The target is a DUF2690 domain-containing protein from Carbonactinospora thermoautotrophica. Its site is built from loops and neighbouring strands, with acidic side chains alongside aromatic and aliphatic ones.

Target sequence: MLAALTLPLTGSVLVSPAAQAGTTATCHAASCHGKDPNLTGCARDARTVKTAYADDLKIELRYSPTCQAAWGRISNGAVEDEVQIQRSDGASFPRTAITSGHDAYTPMVNDAGYTARACGWEYSWINSSACTGWY

Starting antibody Fv: VH: QVQLVESGGGLVQPGGSLRLSCAASGFLINKFTISWVRQAPGKGLEWVSAISKRGGNIYYADSVKGRFTISRDNSKNTLYLQMNSLRAEDTAVYYCARLPSKRIEKEKDEVWGQGTLVTVSS VL: QSALTQPASVSGSPGQSITISCTGTSSDFGGFFHVSWYQQHPGKAPKLMIYGASYKFSGVSNRFSGSKSGNTASLTISGLQAGDEADYYCSSRRRNKNNRVFGTGTKVEIK

Co-folded model of the target and the binder:
């Protein structure tokens, strides 16, 4: 695990620049904004801090303390159901749709110094929507 | 056996009222989206109203908004359509239908009743 | 009340194949899963045949198949039989709307 990277000695322990699933988060707060919570590693320490339901669609607000970032996740859905992360100052991204399977998740928002919520839309015979509380 | 049975149709004058009932058996109506669909004589199908399984969302066609009210009584396992201010164009066979969940692909258990005729005529 | 456009009638001989078209706008189609086809015999309630544009409902013959391309869905009936004489309706959920739209209906005749 040696590279041109800085490392403490084993002592020769390296931080690899990318590649490893479940590595240390690669962003924090502002640098996480708009990024994928799985690719950045922020999902590793994430917790569901708020939950809501739009009919059968489960909507979760996910929060990573390490990244100080939040995002939305939906599950138990179907193709075309949508999720959106919303921040207290009005920052958001376009809705993320389920394109295959039964779940989807949004890009992260920088949550340092803000609150956020997740909103979901279930598109069935009657459309339903709901938002989590703010965290 | 899963079944829906409509009742309450009949002849009524314009401006009159009727209440349709849809009695369900073999399943609980609060576990499905249940709807009213109508078909005027010699015409196609029109989605009239629906109520979501959780009851938080209700749909009405623009042609009936403000005149028709969908409701349900879970203790009687029965869906209702209160129809007020009836017009000649409301003449149709009214079907009650349990709609399939798009989440449960292998159990597309759509169920229709046999319909009840409403005639609005002077 | 807008409706999806279908031909008023389609006819075929026993054993032949026919195709029924169903055309709408992009706002009328909510994706592949939302197009359905119904068969209705006189005096009977509609029966679901195809859902999700191409999936056969339980117990529906393999002679029935569905497809969708752009804003047109198609129902094909192969090996036409007398029992196939009925009215056929397509249905779709409008994108981002709380409603359902039916097609104008197609009468299938065996000649």
């Amino acid at each position: 695990m040696l590279a041109a990277l800085t490392l403490p000695l084993t002592g020769s322990v390296l931080v690899s620049p990318a590649a490893q699933a479940g590595t240390t988060a690669t962003c924090h707060a502002a640098s996480c904004h708009g990024k994928d919570p799985n690719l950045t590693g922020c999902a590793r320490d994430a917790r569901t801090v708020k939950t809501a339901y739009a009919d059968d669609l489960k909507i979760e607000l996910r929060y990573s303390p390490t990244c100080q970032a939040a995002w939305g996740r939906i599950s138990n859905g179907a193709v075309e159901d949508e999720v959106q992360i919303q921040r207290s100052d009005g920052a958001s991204f376009p809705r993320t749709a389920i394109t295959s399977g039964h779940d989807a998740y949004t890009p992260m928002v920088n949550d340092a110094g803000y609150t956020a919520r997740a909103c979901g839309w279930e598109y069935s015979w009657i459309n339903s929507s709901a938002c989590t509380g703010w965290y | 056996q899963v079944q829906l049975v409509e009742s309450g149709g009949g002849l009524v004058q314009p401006g009159g009222s009727l209440r349709l009932s849809c009695a369900a058996s073999g399943f609980l109506i609060n576990k499905f989206t249940i709807s009213w669909v109508r078909q005027a004589p010699g015409k196609g199908l029109e989605w009239v109203s629906a109520i979501s399984k959780r009851g938080g969302n209700i749909y009405y066609a623009d042609s009936v908004k403000g005149r028709f009210t969908i409701s349900r009584d879970n203790s009687k396992n029965t869906l209702y359509l209160q129809m007020n201010s009836l017009r000649a164009e409301d003449t149709a066979v009214y079907y009650c239908a349990r709609l399939p969940s798009k989440r449960i692909e292998k159990e597309k258990d759509e169920v229709w009743g046999q319909g009840t005729l409403v005639t609005v005529s002077s | 009340q807008s409706a999806l456009t279908q031909p008023a009638s389609v006819s075929g001989s026993p054993g032949q194949s026919i195709t029924i078209s169903c055309t709408g706008t992009s706002s009328d189609f909510g994706g592949f899963f939302h197009v359905s086809w119904y068969q209705q015999h006189p005096g009977k309630a509609p029966k679901l045949m195809i859902y999700g544009a191409s999936y056969k409902f339980s117990g529906v013959s393999n002679r029935f198949s569905g497809s969708k391309s752009g804003n047109t869905a198609s129902l094909t009936i192969s090996g036409l039989q007398a029992g196939d004489e009925a009215d056929y309706y397509c249905s779709s959920r409008r994108r981002n709307k709380n409603n359902r739209v039916f097609g104008t209906g197609t009468k299938v005749e065996i000649k």

Binder residues are marked HC (heavy chain) or LC (light chain), and unmarked residues are the target's. Numbering is sequential along each chain. Nothing here is measured: all structures and effects on binding are computed predictions.

## Step 1: CDR-H1 and H2

Q: Compared with the starting design, do HC Thr33Glu and HC Asn57Phe improve binding?

A: Yes, predicted binding improves, and both are kept. HC Thr33 rests against Ile126, whereas glutamate contacts Trp125 and hydrogen-bonds to Ser124 and the backbone of Trp125 and Ile126. A carboxylate suits such hydroxyl and amide donors. HC Phe57 lies against Ser128, as the asparagine does. Their separate contributions are unknown.

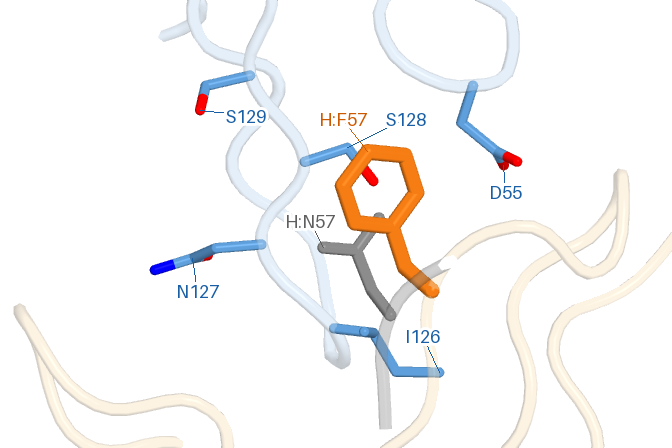
HC Asn57Phe near Asp55 and Ser128, with the old side chain gray, the new one orange and target residues blue. In every panel, a dashed line is a polar contact in that particular model; some don't hold up in repeat predictions, and the text doesn't count them.

## Step 2: CDR-L1 and L3

Q: Do LC Gly31Val and LC Arg93Tyr sacrifice binding strength?

A: Yes, predicted strength drops. LC Gly31 grazes Glu80, while LC Arg93 contacts Trp125 and hydrogen-bonds to Asn127 and the Ser124 backbone. The variant cannot be placed reliably, so its contacts offer no explanation.

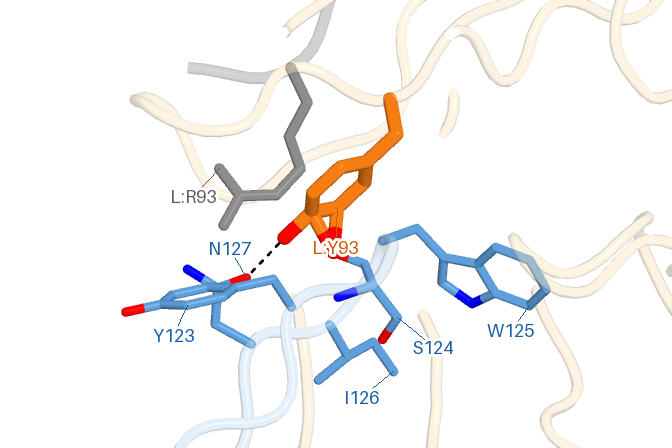
LC Arg93Tyr near Ser124, Trp125 and Asn127.

## Step 3: CDR-L1 and L3

Q: Only variants that improve binding fit the budget. Does LC Gly31Met with LC Ser92Leu qualify?

A: It doesn't; predicted binding goes down. The small originals only brush Glu80 and Trp125, respectively. Bulkier replacements may disturb the loops, but there is no dependable pose to confirm this.

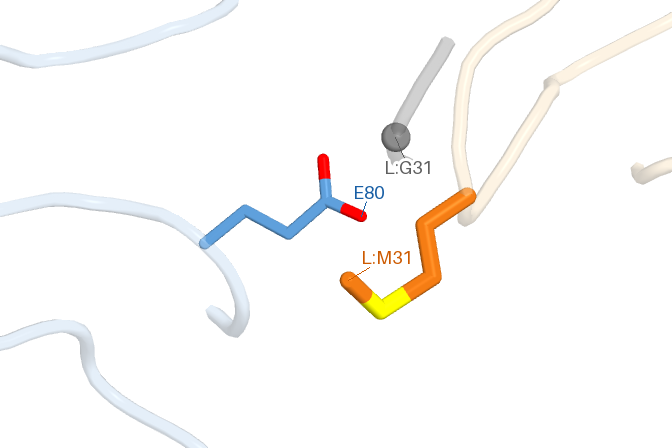
LC Gly31Met near Glu80, laid onto the earlier design's pose.

## Step 4: Both chains

Q: Do HC Arg54Ser, HC Lys102Arg, LC Gly31Val and LC Arg93Phe improve on the best design so far?

A: No, modelled binding declines. HC Ser54 gives up a salt bridge to Asp56 but still hydrogen-bonds to Asp55. HC Arg102 retains lysine's bridge to Asp81, and LC Val31 meets Glu80. LC Phe93 touches Asn127 but loses arginine's hydrogen bonds and Trp125 contact. No single mutation can be blamed.

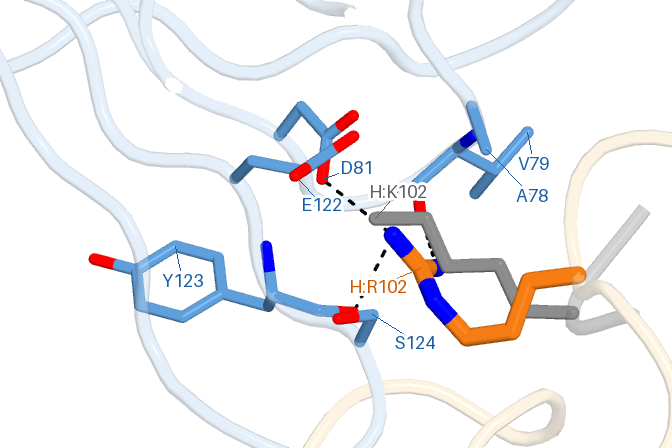
HC Lys102Arg near Ala78, Asp81 and Tyr123.

## Step 5: CDR-L1

Q: Does LC Gly31Val alone sacrifice binding strength?

A: Yes, strength is predicted to fall, and no reliable pose emerges. Since the glycine hardly reaches Glu80, its value may lie in allowing a backbone shape that other residues resist.

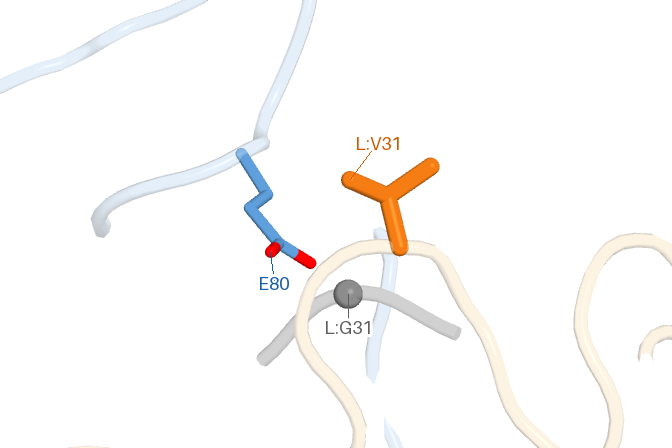
LC Gly31Val near Glu80, laid onto the earlier design's pose.

## Step 6: CDR-H2

Q: If only improved binders qualify, does HC Phe57Tyr?

A: It doesn't; computed binding goes down. Tyrosine keeps the Ser128 contact, reaches Ala54 and Asp55, and hydrogen-bonds to the Ser129 backbone, while LC Arg93 loses its packing against Ser124. These contacts don't readily explain the decline.

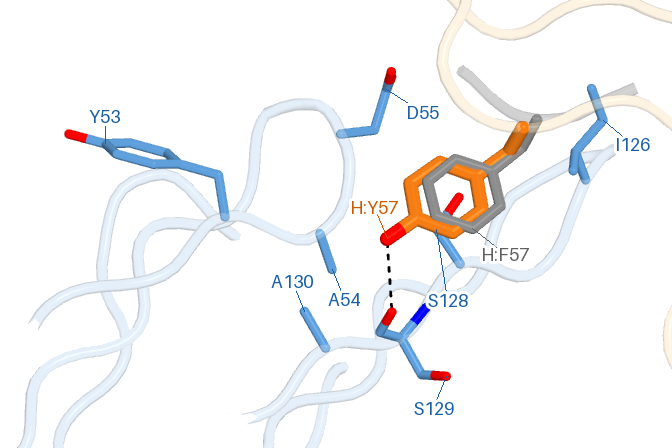
HC Phe57Tyr near Ala54, Asp55, Ser128 and Ser129.

## Step 7: Both chains

Q: Do HC Arg54Ser, HC Lys102Arg, LC His34Phe and LC Arg95Ile improve on the best design so far?

A: Yes, predicted binding improves, and all four are kept. LC His34 makes no lasting contact, but phenylalanine settles against Ser124 and Trp125, plausibly a good nonpolar match for the indole ring. HC Ser54 again hydrogen-bonds to Asp55 and gives up the Asp56 bridge, while HC Arg102 maintains the Asp81 bridge. LC position 95 stays off the target. Credit belongs to the group.

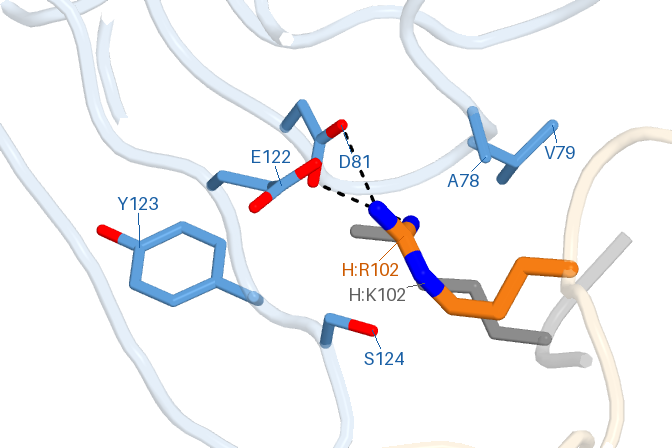
HC Lys102Arg near Ala78, Asp81 and Ser124.

## Step 8: CDR-H3 and L1

Q: Do HC Arg102Asn and LC Gly31Asp sacrifice binding strength?

A: Yes, the predicted loss is large. HC Asn102 trades the Asp81 salt bridge for hydrogen bonds to Glu80 and the Val79 backbone, and LC Asp31 finds no stable partner. The pose shifts, and CDR-H2 loses some contacts with Asp55 and Asp56. Removing a positive charge while adding a negative one probably suits this acidic surface poorly.

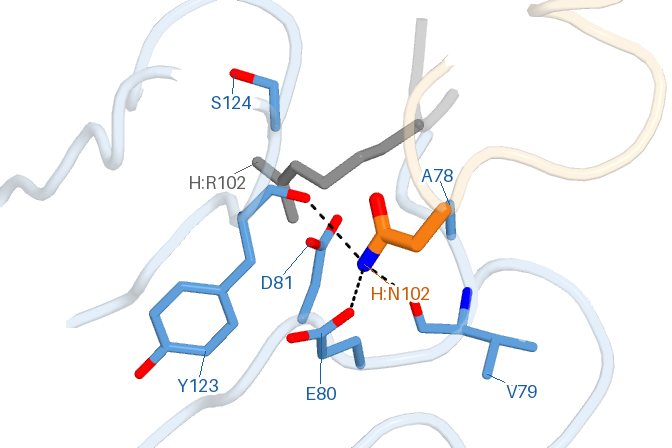
HC Arg102Asn near Val79, Glu80 and Asp81, with the old binder laid onto the new pose.

## Step 9: Both chains

Q: With budget only for gains, do HC Glu33Asp, HC Ser54Asn, HC Phe57Ile and LC Phe34Tyr together qualify?

A: They don't; predicted binding falls sharply. Beforehand, HC Glu33 and LC Phe34 hold Ser124 and Trp125, while HC Ser54 and HC Phe57 meet Asp55. The shorter aspartate might miss glutamate's hydrogen bonds, but four mutations and an uncertain pose leave the cause open.

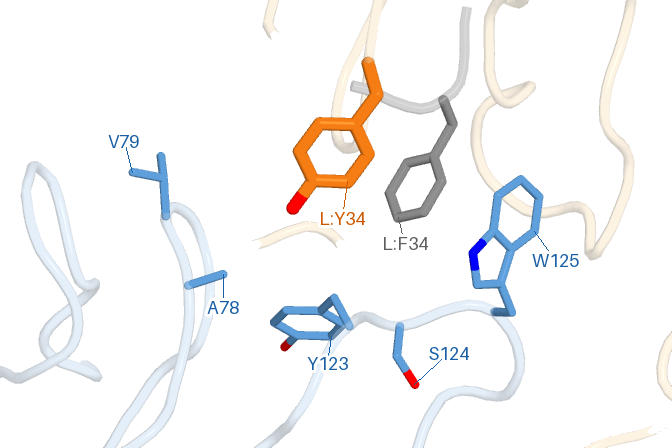
LC Phe34Tyr near Ser124 and Trp125.

## Step 10: CDR-H2

Q: Does HC Gly56Arg improve on the best design so far?

A: Yes, modelled binding improves, and the mutation is kept. Glycine has no consistent contact, whereas arginine hydrogen-bonds to the backbone of Tyr53 and Ala54. Neighbouring HC Phe57 also gains contact with Ala54. A long hydrogen-bond donor seems to extend the interface usefully here.

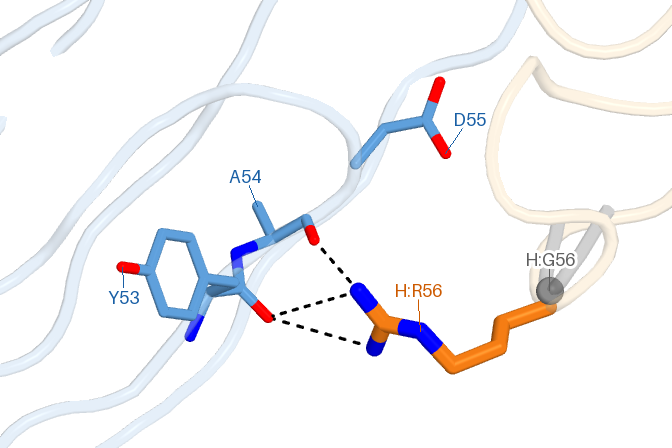
HC Gly56Arg near Tyr53, Ala54 and Asp55.

## Step 11: CDR-H2 and L3

Q: Do HC Ser54Arg, HC Gly55Glu, HC Ile58His and LC Ile95Val sacrifice binding strength?

A: Yes, computed strength falls. HC Arg54 adds contact with Tyr53 but lacks serine's side-chain bond to Asp55, and the other three make no persistent contact. HC Ser52 and HC Phe57 also lose hold of Asp55, so a looser fit there may be responsible.

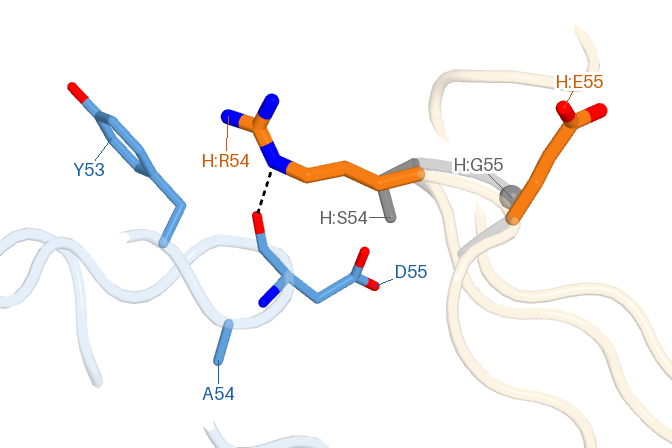
HC Ser54Arg and HC Gly55Glu near Tyr53, Ala54 and Asp55.

## Step 12: CDR-L3

Q: Only stronger binders make the budget. Does LC Arg93Asn qualify?

A: It doesn't; predicted binding is about flat, so arginine stays. Asparagine keeps the hydrogen bond to the Ser124 backbone but loses the Asn127 bond and the packing against Ser124 and Trp125. Those extra contacts may add little overall.

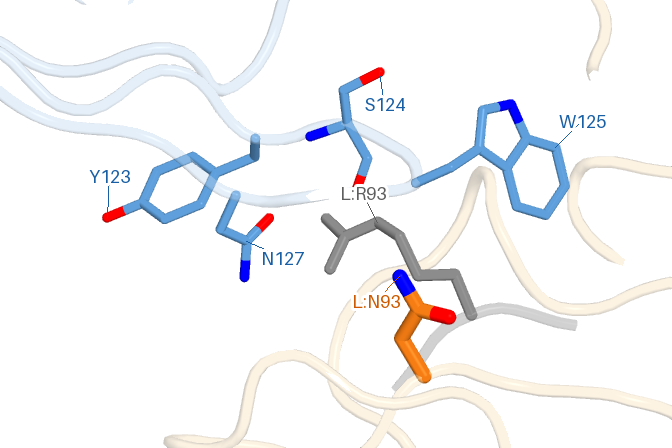
LC Arg93Asn near Ser124, Trp125 and Asn127.

## Step 13: CDR-H2 and L3

Q: Do HC Ser54Arg and LC Arg100Ile improve on the best design so far?

A: No, expected binding declines. LC Ile100 lies against Trp125, as arginine does. HC Arg54 again exchanges serine's Asp55 bond for contact with Tyr53, and HC Arg103 loses its Asp56 salt bridge. The echo of step 11 suggests that serine fits better, though that mutation is never isolated.

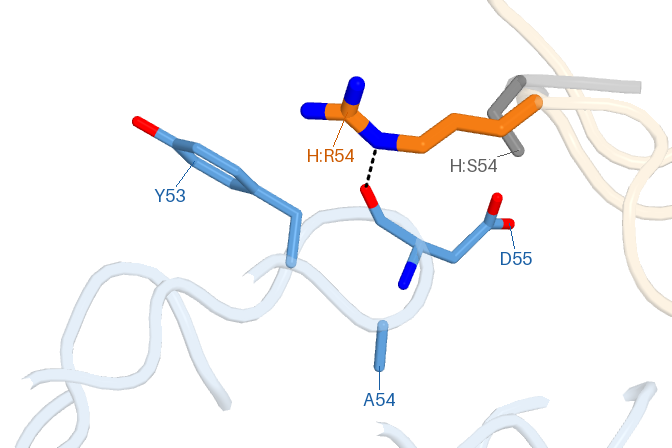
HC Ser54Arg near Tyr53, Ala54 and Asp55.

## Step 14: CDR-L3

Q: Does LC Ile95Phe sacrifice binding strength?

A: No, predicted strength is roughly preserved. Neither side chain engages the target consistently, which probably explains the tolerance. Isoleucine stays.

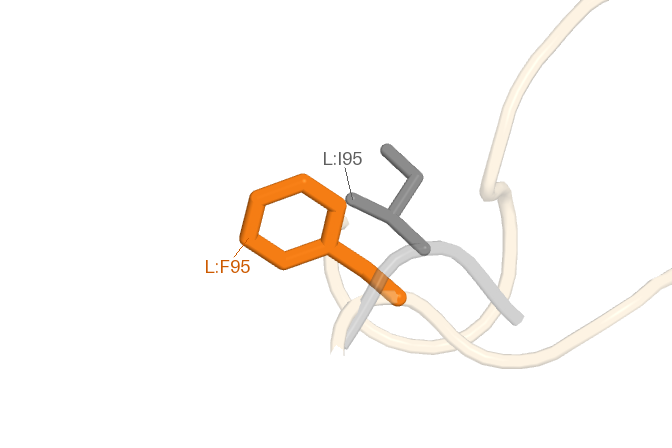
LC Ile95Phe, with no target residue close enough to draw.

## Step 15: CDR-H2 and L1

Q: If binding must improve, does HC Ala50Gly with LC Gly30Leu qualify?

A: It doesn't; modelled binding goes down. Removing alanine's methyl group nearly abolishes its contact with Ile126, though other HC residues close in. HC Glu33 also loses its bond to the Trp125 backbone. LC position 30 stays off the target, but leucine could alter its loop, so either mutation may be at fault.

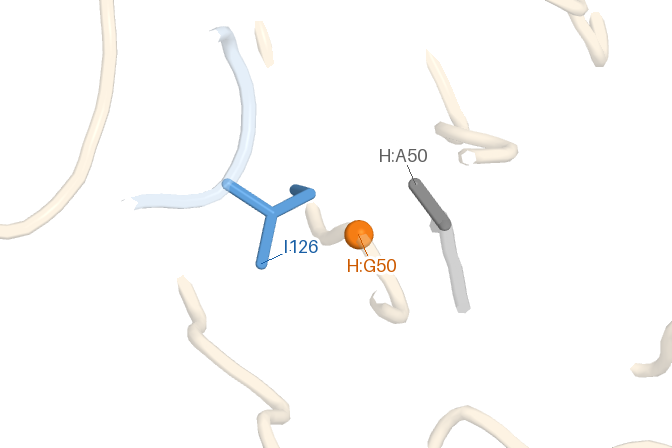
HC Ala50Gly near Ile126.

## Step 16: CDR-H2 and H3

Q: Do HC Ser52Gly and HC Ile104Asp improve on the best design so far?

A: Yes, predicted binding improves, and both are kept. HC Gly52 loses serine's hydrogen bond to Asp55, and HC position 104 has no lasting contact either way. The benefit may be indirect: HC Arg102 gains a salt bridge to Glu122 and a hydrogen bond to Ser124, perhaps outweighing the approach of HC Glu33 to the like-charged Asp55.

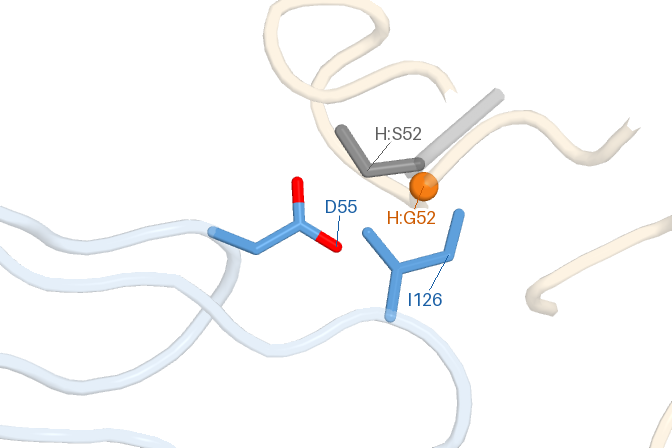
HC Ser52Gly near Asp55 and Ile126.

## What the target wants

The best design overall combines steps 1, 7, 10 and 16, and is predicted to bind far better than the start.

Final sequence: VH: QVQLVESGGGLVQPGGSLRLSCAASGFLINKFEISWVRQAPGKGLEWVSAIGKSGRFIYYADSVKGRFTISRDNSKNTLYLQMNSLRAEDTAVYYCARLPSRRDEKEKDEVWGQGTLVTVSS VL: QSALTQPASVSGSPGQSITISCTGTSSDFGGFFFVSWYQQHPGKAPKLMIYGASYKFSGVSNRFSGSKSGNTASLTISGLQAGDEADYYCSSRRINKNNRVFGTGTKVEIK

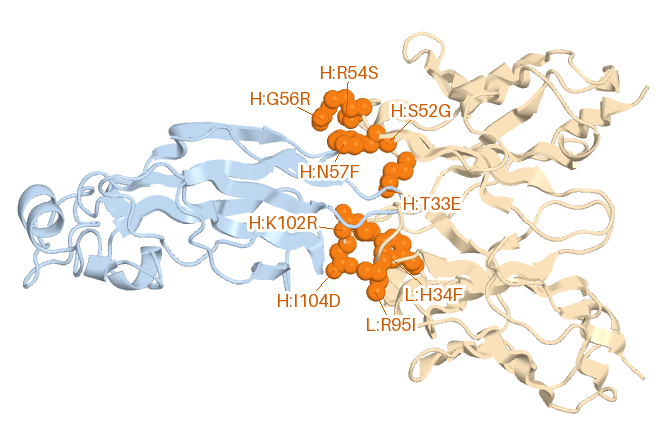
The final complex, with the target pale blue, the binder pale orange and side chains that differ from the start as orange spheres.

The predictions favor surrounding Trp125 with nonpolar surface from HC Leu99, HC Pro100, LC Phe33 and LC Phe34, with HC Ala50 against Ile126. HC Glu33 hydrogen-bonds to the same loop, as does LC position 93, where arginine and asparagine serve about equally.

For the acidic patches they favor long, positive side chains: HC Arg102 at Asp81 and Glu122, and HC Lys53 and HC Arg103 at Asp56. Around Tyr53 to Asp55, they favor the small hydroxyl of HC Ser54, the long donor HC Arg56, and phenylalanine over tyrosine at HC position 57.

They disfavor every tested variant that replaces LC Gly31. With less certainty, because the mutations come in groups, they also argue against shortening HC Glu33, trimming HC Ala50 or removing the charge of HC Arg102.